# A nanobody against a Devosia DUF4258 protein

The starting design was a 124-residue nanobody seated across the strands of its target, a DUF4258 domain-containing protein from Devosia.

Target sequence: MPQFRVIDLRSQMVEPEYLVDARSPEDAAQQSLGEKGIRGGQNRARLLCRVYWIDSEGATNMVRLYRPLWGASS

Starting nanobody: QVQLVESGGGLVQPGGSLRLSCAASGFTFNKALMNWVRQPPGKGLEWVSGIDRNSINITYADSVEGRFTIIRDNDKKMVYLQMTSLKTEDTAVYYCAREDFLRPLYEGGIADVEGQGTQVTVSS

The predicted pose of the binder on its target:
Amino acid sequence: MPQFRVIDLRSQMVEPEYLVDARSPEDAAQQSLGEKGIRGGQNRARLLCRVYWIDSEGATNMVRLYRPLWGASS
Amino acid sequence: QVQLVESGGGLVQPGGSLRLSCAASGFTFNKALMNWVRQPPGKGLEWVSGIDRNSINITYADSVEGRFTIIRDNDKKMVYLQMTSLKTEDTAVYYCAREDFLRPLYEGGIADVEGQGTQVTVSS
Repeated sequence: MPQFRVIDLRSQMVEPEYLVDARSPEDAAQQSLGEKGIRGGQNRARLLCRVYWIDSEGATNMVRLYRPLWGASS
Repeated sequence: QVQLVESGGGLVQPGGSLRLSCAASGFTFNKALMNWVRQPPGKGLEWVSGIDRNSINITYADSVEGRFTIIRDNDKKMVYLQMTSLKTEDTAVYYCAREDFLRPLYEGGIADVEGQGTQVTVSS
């Protein structure tokens, strides 16, 4: 299982980090923060975390995960 | 020894253009994520743009999207920031910053810029 570094961005004042072994960046966020985020968000107010890992070529990858957008249903 | 050397800043009128350069050495450039950050007068550091190792994932702060373009050249170990339609609120010292697994970029405070920066002043 790859190791991920999760930077918790839910607090505007502190950014705790976690090192976890997981199958994916989304699973790493679920394990460490209790929330599974989605990629491709644009709204910084919904930014959950950044997740880093080293791929098989030794390069750093990072994704930003966001809380899903939720519109009020009637 | 990691070195990031920013250049290309200057005094420009609103609506003008500038291109910033960052020369990198002392780390494996093509395996790192690269960013531009800036420090407006009397304020903290603010993230401007980021680019991954192969220039596929490129991101911008909302305040600069559509006006600034980040470019990297892995062969020359250079990062550029092409700035157009400059505004007075773009006045700042601009830094390039690397991030990788051991050195993540923190949104709440980028404590460790590694270069001297380059001053951009947008004033009529």

Numbering runs sequentially along each chain, without an antibody scheme. All structures and binding effects were computed rather than measured, and may be mistaken.

The binder's Phe101 lay among target Gln3, Phe4, Arg5, Tyr52, Trp53 and Ile54, while its Leu33, Glu99 and Pro104 also gathered around target Tyr52. Salt bridges joined binder Arg53 to target Asp55 and binder Glu107 to target Arg44.

## 1. Pro104Leu and Glu107Trp

Predicted binding with Pro104Leu and Glu107Trp worsened sharply. Proline had rested on target Arg5, Ile7 and Tyr52, and glutamate had paired with target Arg44. The mutant could not be placed reliably, perhaps through losing loop rigidity, charge pairing or both.

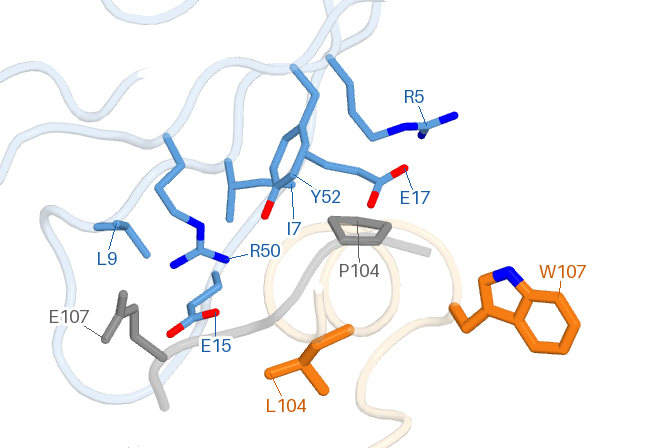
Pro104Leu and Glu107Trp overlaid on the earlier pose near target Arg5, Glu15 and Tyr52, with old side chains gray, new ones orange and target residues blue. Here and below, any dashes link polar atoms that lie close in one sampled model; the discussion ignores those that don't recur across predictions.

## 2. Leu105Asn and Tyr106His

Taken together, Leu105Asn and Tyr106His appeared neutral for modelled binding and were not kept. Position 105 still hydrogen-bonded to target Arg50 and Tyr52 through its backbone. Histidine preserved tyrosine's packing against target Ile7 and Glu15, moving a hydrogen bond from Glu17 to Glu15, apparently an even trade.

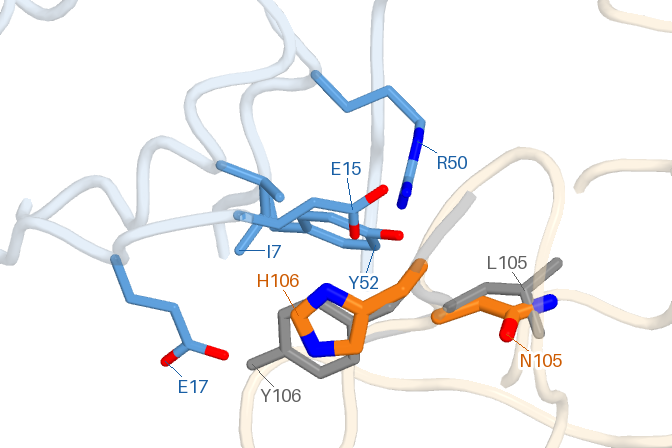
Leu105Asn and Tyr106His beside target Glu15, Glu17, Arg50 and Tyr52.

## 3. Tyr106Arg

The expected effect of Tyr106Arg on affinity was beneficial, and this mutant became the working design. Arginine gave up tyrosine's packing but hydrogen-bonded to the target's Glu15 backbone and turned the hydrogen bond with Glu17 into a salt bridge. Its positive charge probably suited this acidic patch.

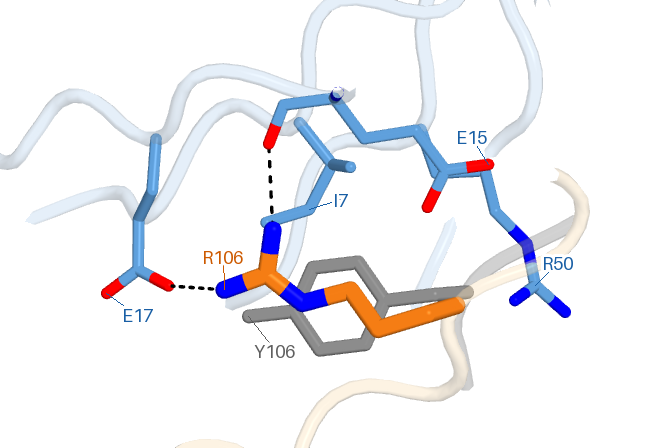
Tyr106Arg beside target Ile7, Glu15 and Glu17.

## 4. Asp100Tyr

Applied to the working design, Asp100Tyr strongly disfavored predicted binding. Aspartate had lain against target Thr60, and with tyrosine no dependable pose emerged. The ring may have been too bulky, or the loop may have needed aspartate to hold its shape.

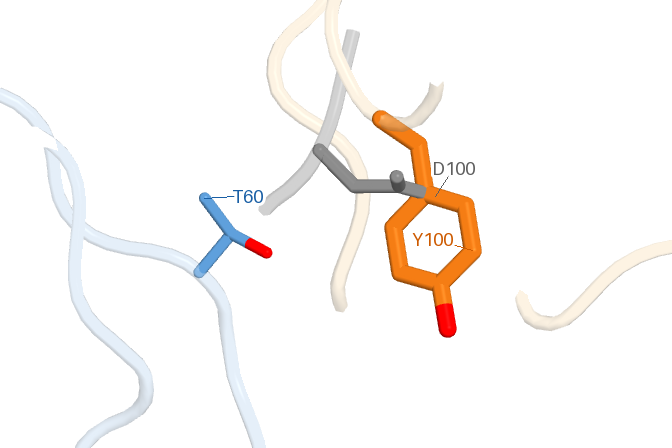
Asp100Tyr overlaid on the earlier pose near target Thr60.

## 5. Arg103Ser and Gly108Tyr

Arg103Ser with Gly108Tyr increased computed binding, and both were carried forward. Neither residue at 103 touched the target consistently. Tyrosine kept glycine's backbone hydrogen bond to target Glu15 and added packing against Leu9, Gln12, Met13 and Glu15. That extra surface plausibly helped, though serine's share could not be separated.

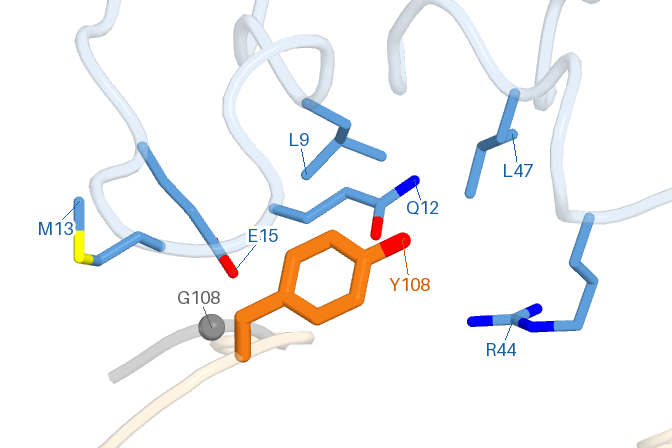
Gly108Tyr beside target Leu9, Gln12, Met13 and Glu15.

## 6. Leu105Gln and Tyr108Gln

Modelled binding with Leu105Gln and Tyr108Gln fell steeply, leaving the pose uncertain. The changes removed the ring covering target Leu9, Gln12 and Met13 and altered a residue whose backbone bonded to target Arg50. Either could have been responsible.

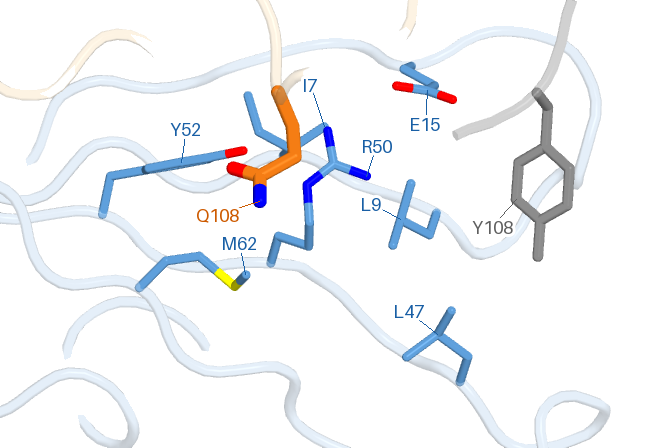
Tyr108Gln overlaid on the earlier pose near target Leu9, Glu15 and Leu47.

## 7. Arg53Tyr and Glu107Gly

As a pair, Arg53Tyr and Glu107Gly appeared to weaken predicted binding greatly. Tyrosine replaced the salt bridge to target Asp55 with a hydrogen bond. Glycine kept its backbone bond to target Glu15 but lost the bridges glutamate by then made to Arg44, Arg50 and Arg64. The pose shifted, and binder Tyr108 left target Leu9 and Gln12. Abandoning the arginine cluster was a likely cost.

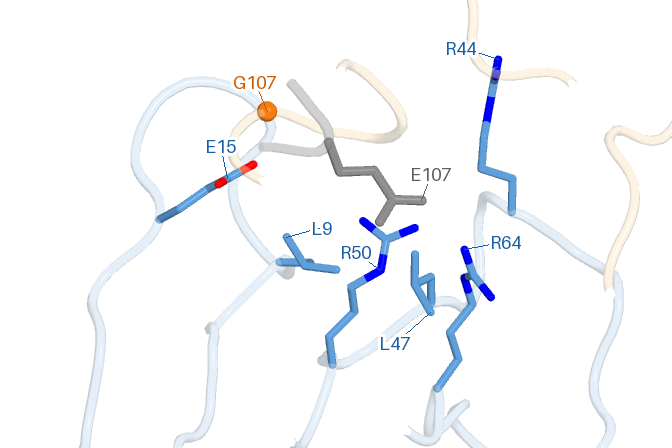
Glu107Gly beside target Arg44, Arg50 and Arg64.

## 8. Leu33Tyr and Arg106Lys

The computed effect of Leu33Tyr and Arg106Lys on affinity was severely detrimental. Leucine had fitted against target Tyr52, Thr60 and Met62, whereas tyrosine retained only Met62. Lysine merely grazed target Glu15, where arginine had packed. New contacts from binder Asp62 to target Gln42 and Asn43 did not compensate.

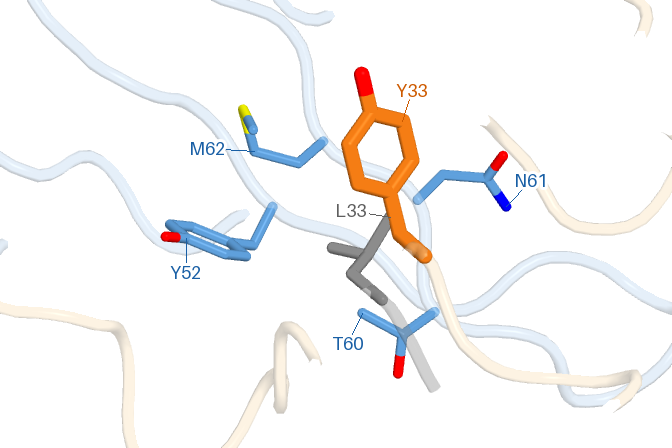
Leu33Tyr beside target Tyr52, Thr60 and Met62.

## 9. Arg53Lys and Asn57Val

Introduced into the working design, Arg53Lys and Asn57Val heavily disfavored modelled binding. Arginine had paired with target Asp55 and leaned on Ala59, while asparagine had only brushed target Met62. Although lysine preserved the charge, no trustworthy pose remained to show which change mattered.

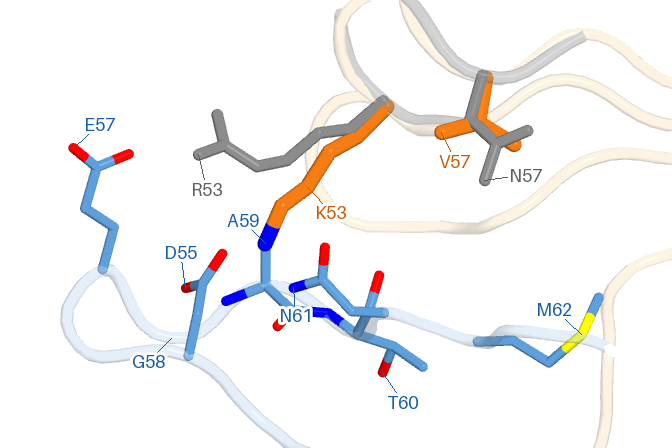
Arg53Lys and Asn57Val overlaid on the earlier pose near target Asp55, Ala59 and Met62.

## 10. Arg53Lys and Glu99Phe

Arg53Lys with Glu99Phe brought a large decrease in predicted binding, again without a reliable pose. Besides altering the partner of target Asp55, this mutant removed the glutamate that hydrogen-bonded to target Tyr52. Phenylalanine's side chain cannot make that bond, which may have contributed.

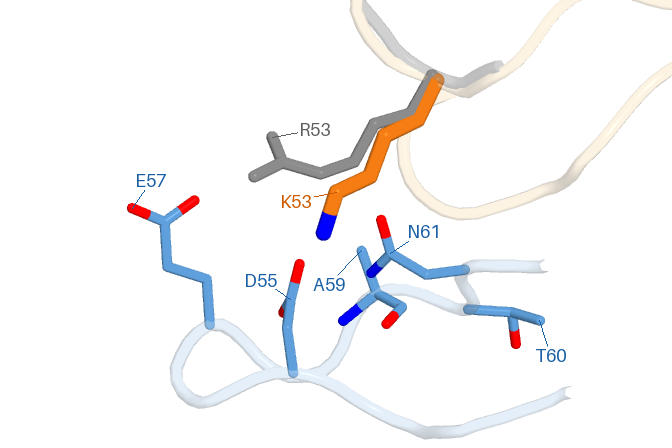
Arg53Lys overlaid on the earlier pose near target Asp55 and Ala59.

## 11. Arg53Tyr and Leu102Asn

Expected binding with Arg53Tyr and Leu102Asn improved, and both joined the working design. Tyrosine exchanged the salt bridge to target Asp55 for a hydrogen bond and stayed against Ala59. Position 102 only skimmed target Arg5 before and after, while binder Glu107 gained packing against target Leu47. These contacts did not clearly explain the gain, but the result suggested that Glu107Gly had been the liability in mutant 7.

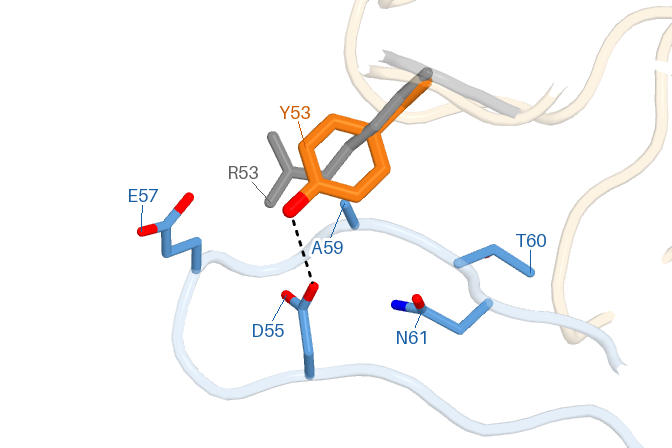
Arg53Tyr beside target Asp55 and Ala59.

## 12. Ser103Arg and Tyr108Gly

Taken together, the reversions Ser103Arg and Tyr108Gly appeared to disfavor computed binding. Position 103 still had no lasting contact, but glycine lost tyrosine's hold on target Leu9, Gln12 and Glu15, and binder Glu107 slipped off target Leu9 and Leu47. Contacts gained by binder Asp100 and Arg106 did not offset this, supporting the reading of mutant 5.

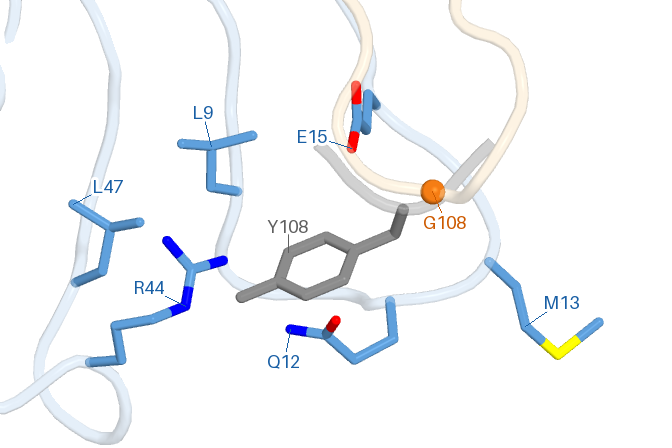
Tyr108Gly beside target Leu9, Gln12 and Glu15.

## 13. Tyr53Lys and Asp100Leu

The predicted effect of Tyr53Lys and Asp100Leu on affinity was very harmful. Tyrosine had engaged target Asp55 and Ala59, while aspartate had scarcely reached target Tyr52 and Thr60. The mutant had no convincing placement. Both positions had figured in earlier losses, so neither could be singled out.

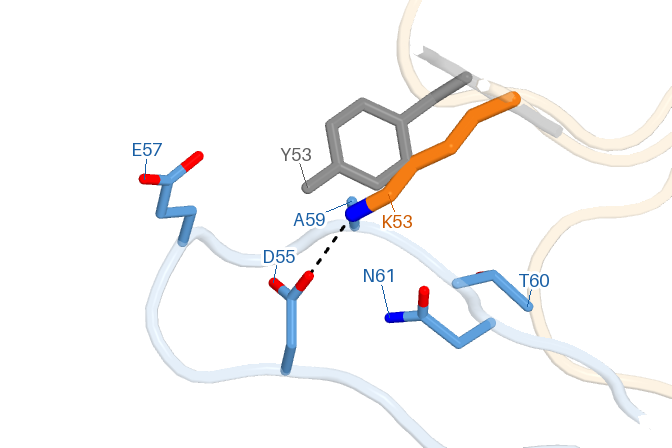
Tyr53Lys beside target Asp55 and Ala59.

## 14. Leu105Asp

Applied to the working design, Leu105Asp strongly disfavored modelled binding and left no secure pose. Leucine's hydrogen bond to target Tyr52 had come from its backbone, so that contact alone did not explain the loss. Since similarly sized asparagine had been tolerated in mutant 2, negative charge was a plausible cause.

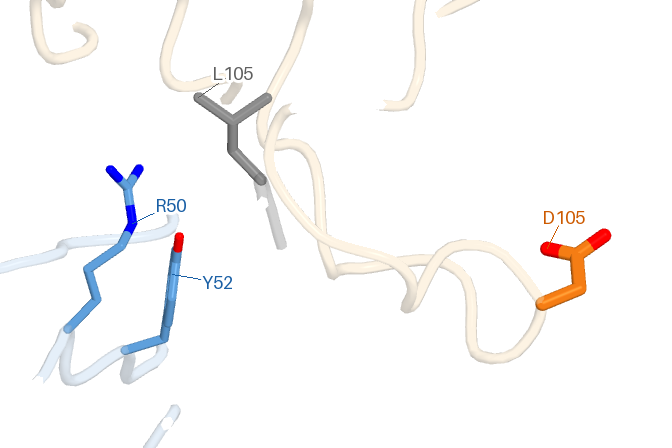
Leu105Asp overlaid on the earlier pose near target Arg50 and Tyr52.

## 15. Lys31Asn and Glu107Trp

Lys31Asn with Glu107Trp greatly decreased expected binding, and the pose became unreliable. Lysine had hydrogen-bonded to the target's Glu57 backbone and lain along Gly58 and Ala59. Glutamate had bridged target Arg44, Arg50 and Arg64, which neutral tryptophan cannot do. Either loss could have mattered.

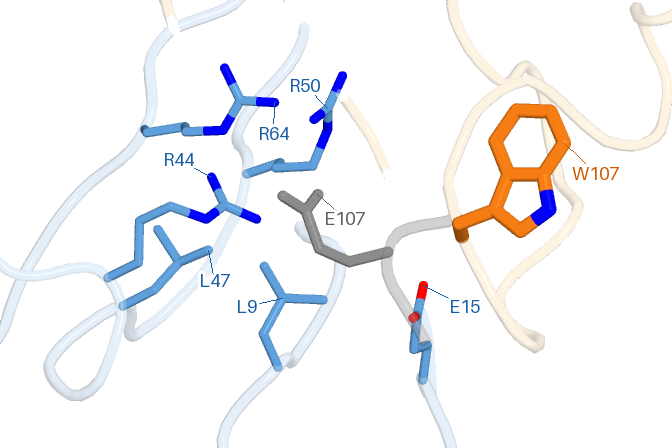
Glu107Trp overlaid on the earlier pose near target Arg44, Arg50 and Arg64.

## 16. Leu33Phe

Predicted binding with Leu33Phe worsened markedly. Like tyrosine earlier, phenylalanine kept target Met62 but lost Tyr52 and Thr60. Binder Arg106 also parted from target Glu15 and Glu17, while binder Asp62 gained a bond to the target's Asn43 backbone. An aromatic ring here probably fitted poorly enough to disturb the wider interface.

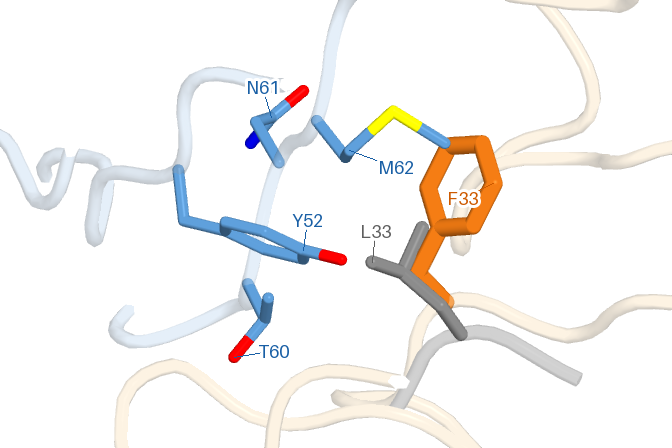
Leu33Phe beside target Tyr52, Thr60 and Met62.

## What the target wants from a binder

Mutant 11 was the best design overall, with far better predicted binding than the start. It carried Arg53Tyr, Leu102Asn, Arg103Ser, Tyr106Arg and Gly108Tyr.

Final nanobody: QVQLVESGGGLVQPGGSLRLSCAASGFTFNKALMNWVRQPPGKGLEWVSGIDYNSINITYADSVEGRFTIIRDNDKKMVYLQMTSLKTEDTAVYYCAREDFNSPLREYGIADVEGQGTQVTVSS

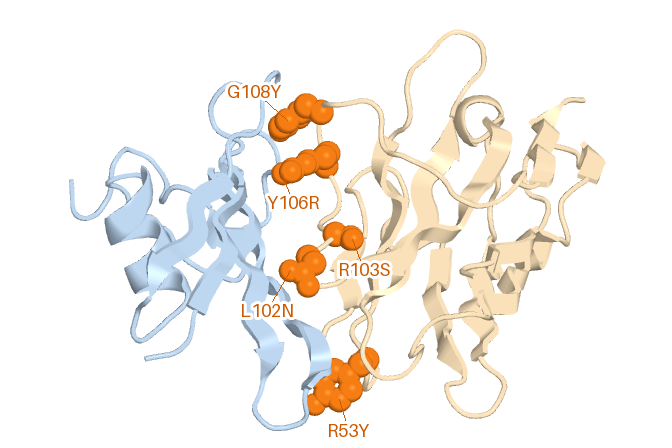
The final complex, with the target pale blue, the binder pale orange and side chains that differ from the start as orange spheres.

The predictions favored a hydrophobic center of binder Leu33, Phe101 and Pro104 around target Tyr52, with binder Glu99 supplying a hydrogen bond, although Phe101 was never varied. Beside it, they favored Arg106 facing the target's Glu15 and Glu17, an acidic residue at 107 facing its arginine cluster, and Tyr108 covering its Leu9 and Gln12. Binder Lys31 and Tyr53 supplied hydrogen bonds and packing along the target's stretch from Asp55 to Thr60.

The clearest changes to avoid, each tested alone, were phenylalanine at binder position 33, tyrosine at 100 and aspartate at 105. The predictions also consistently disfavored lysine at 53 and the loss of Glu107, though those were only seen alongside other changes.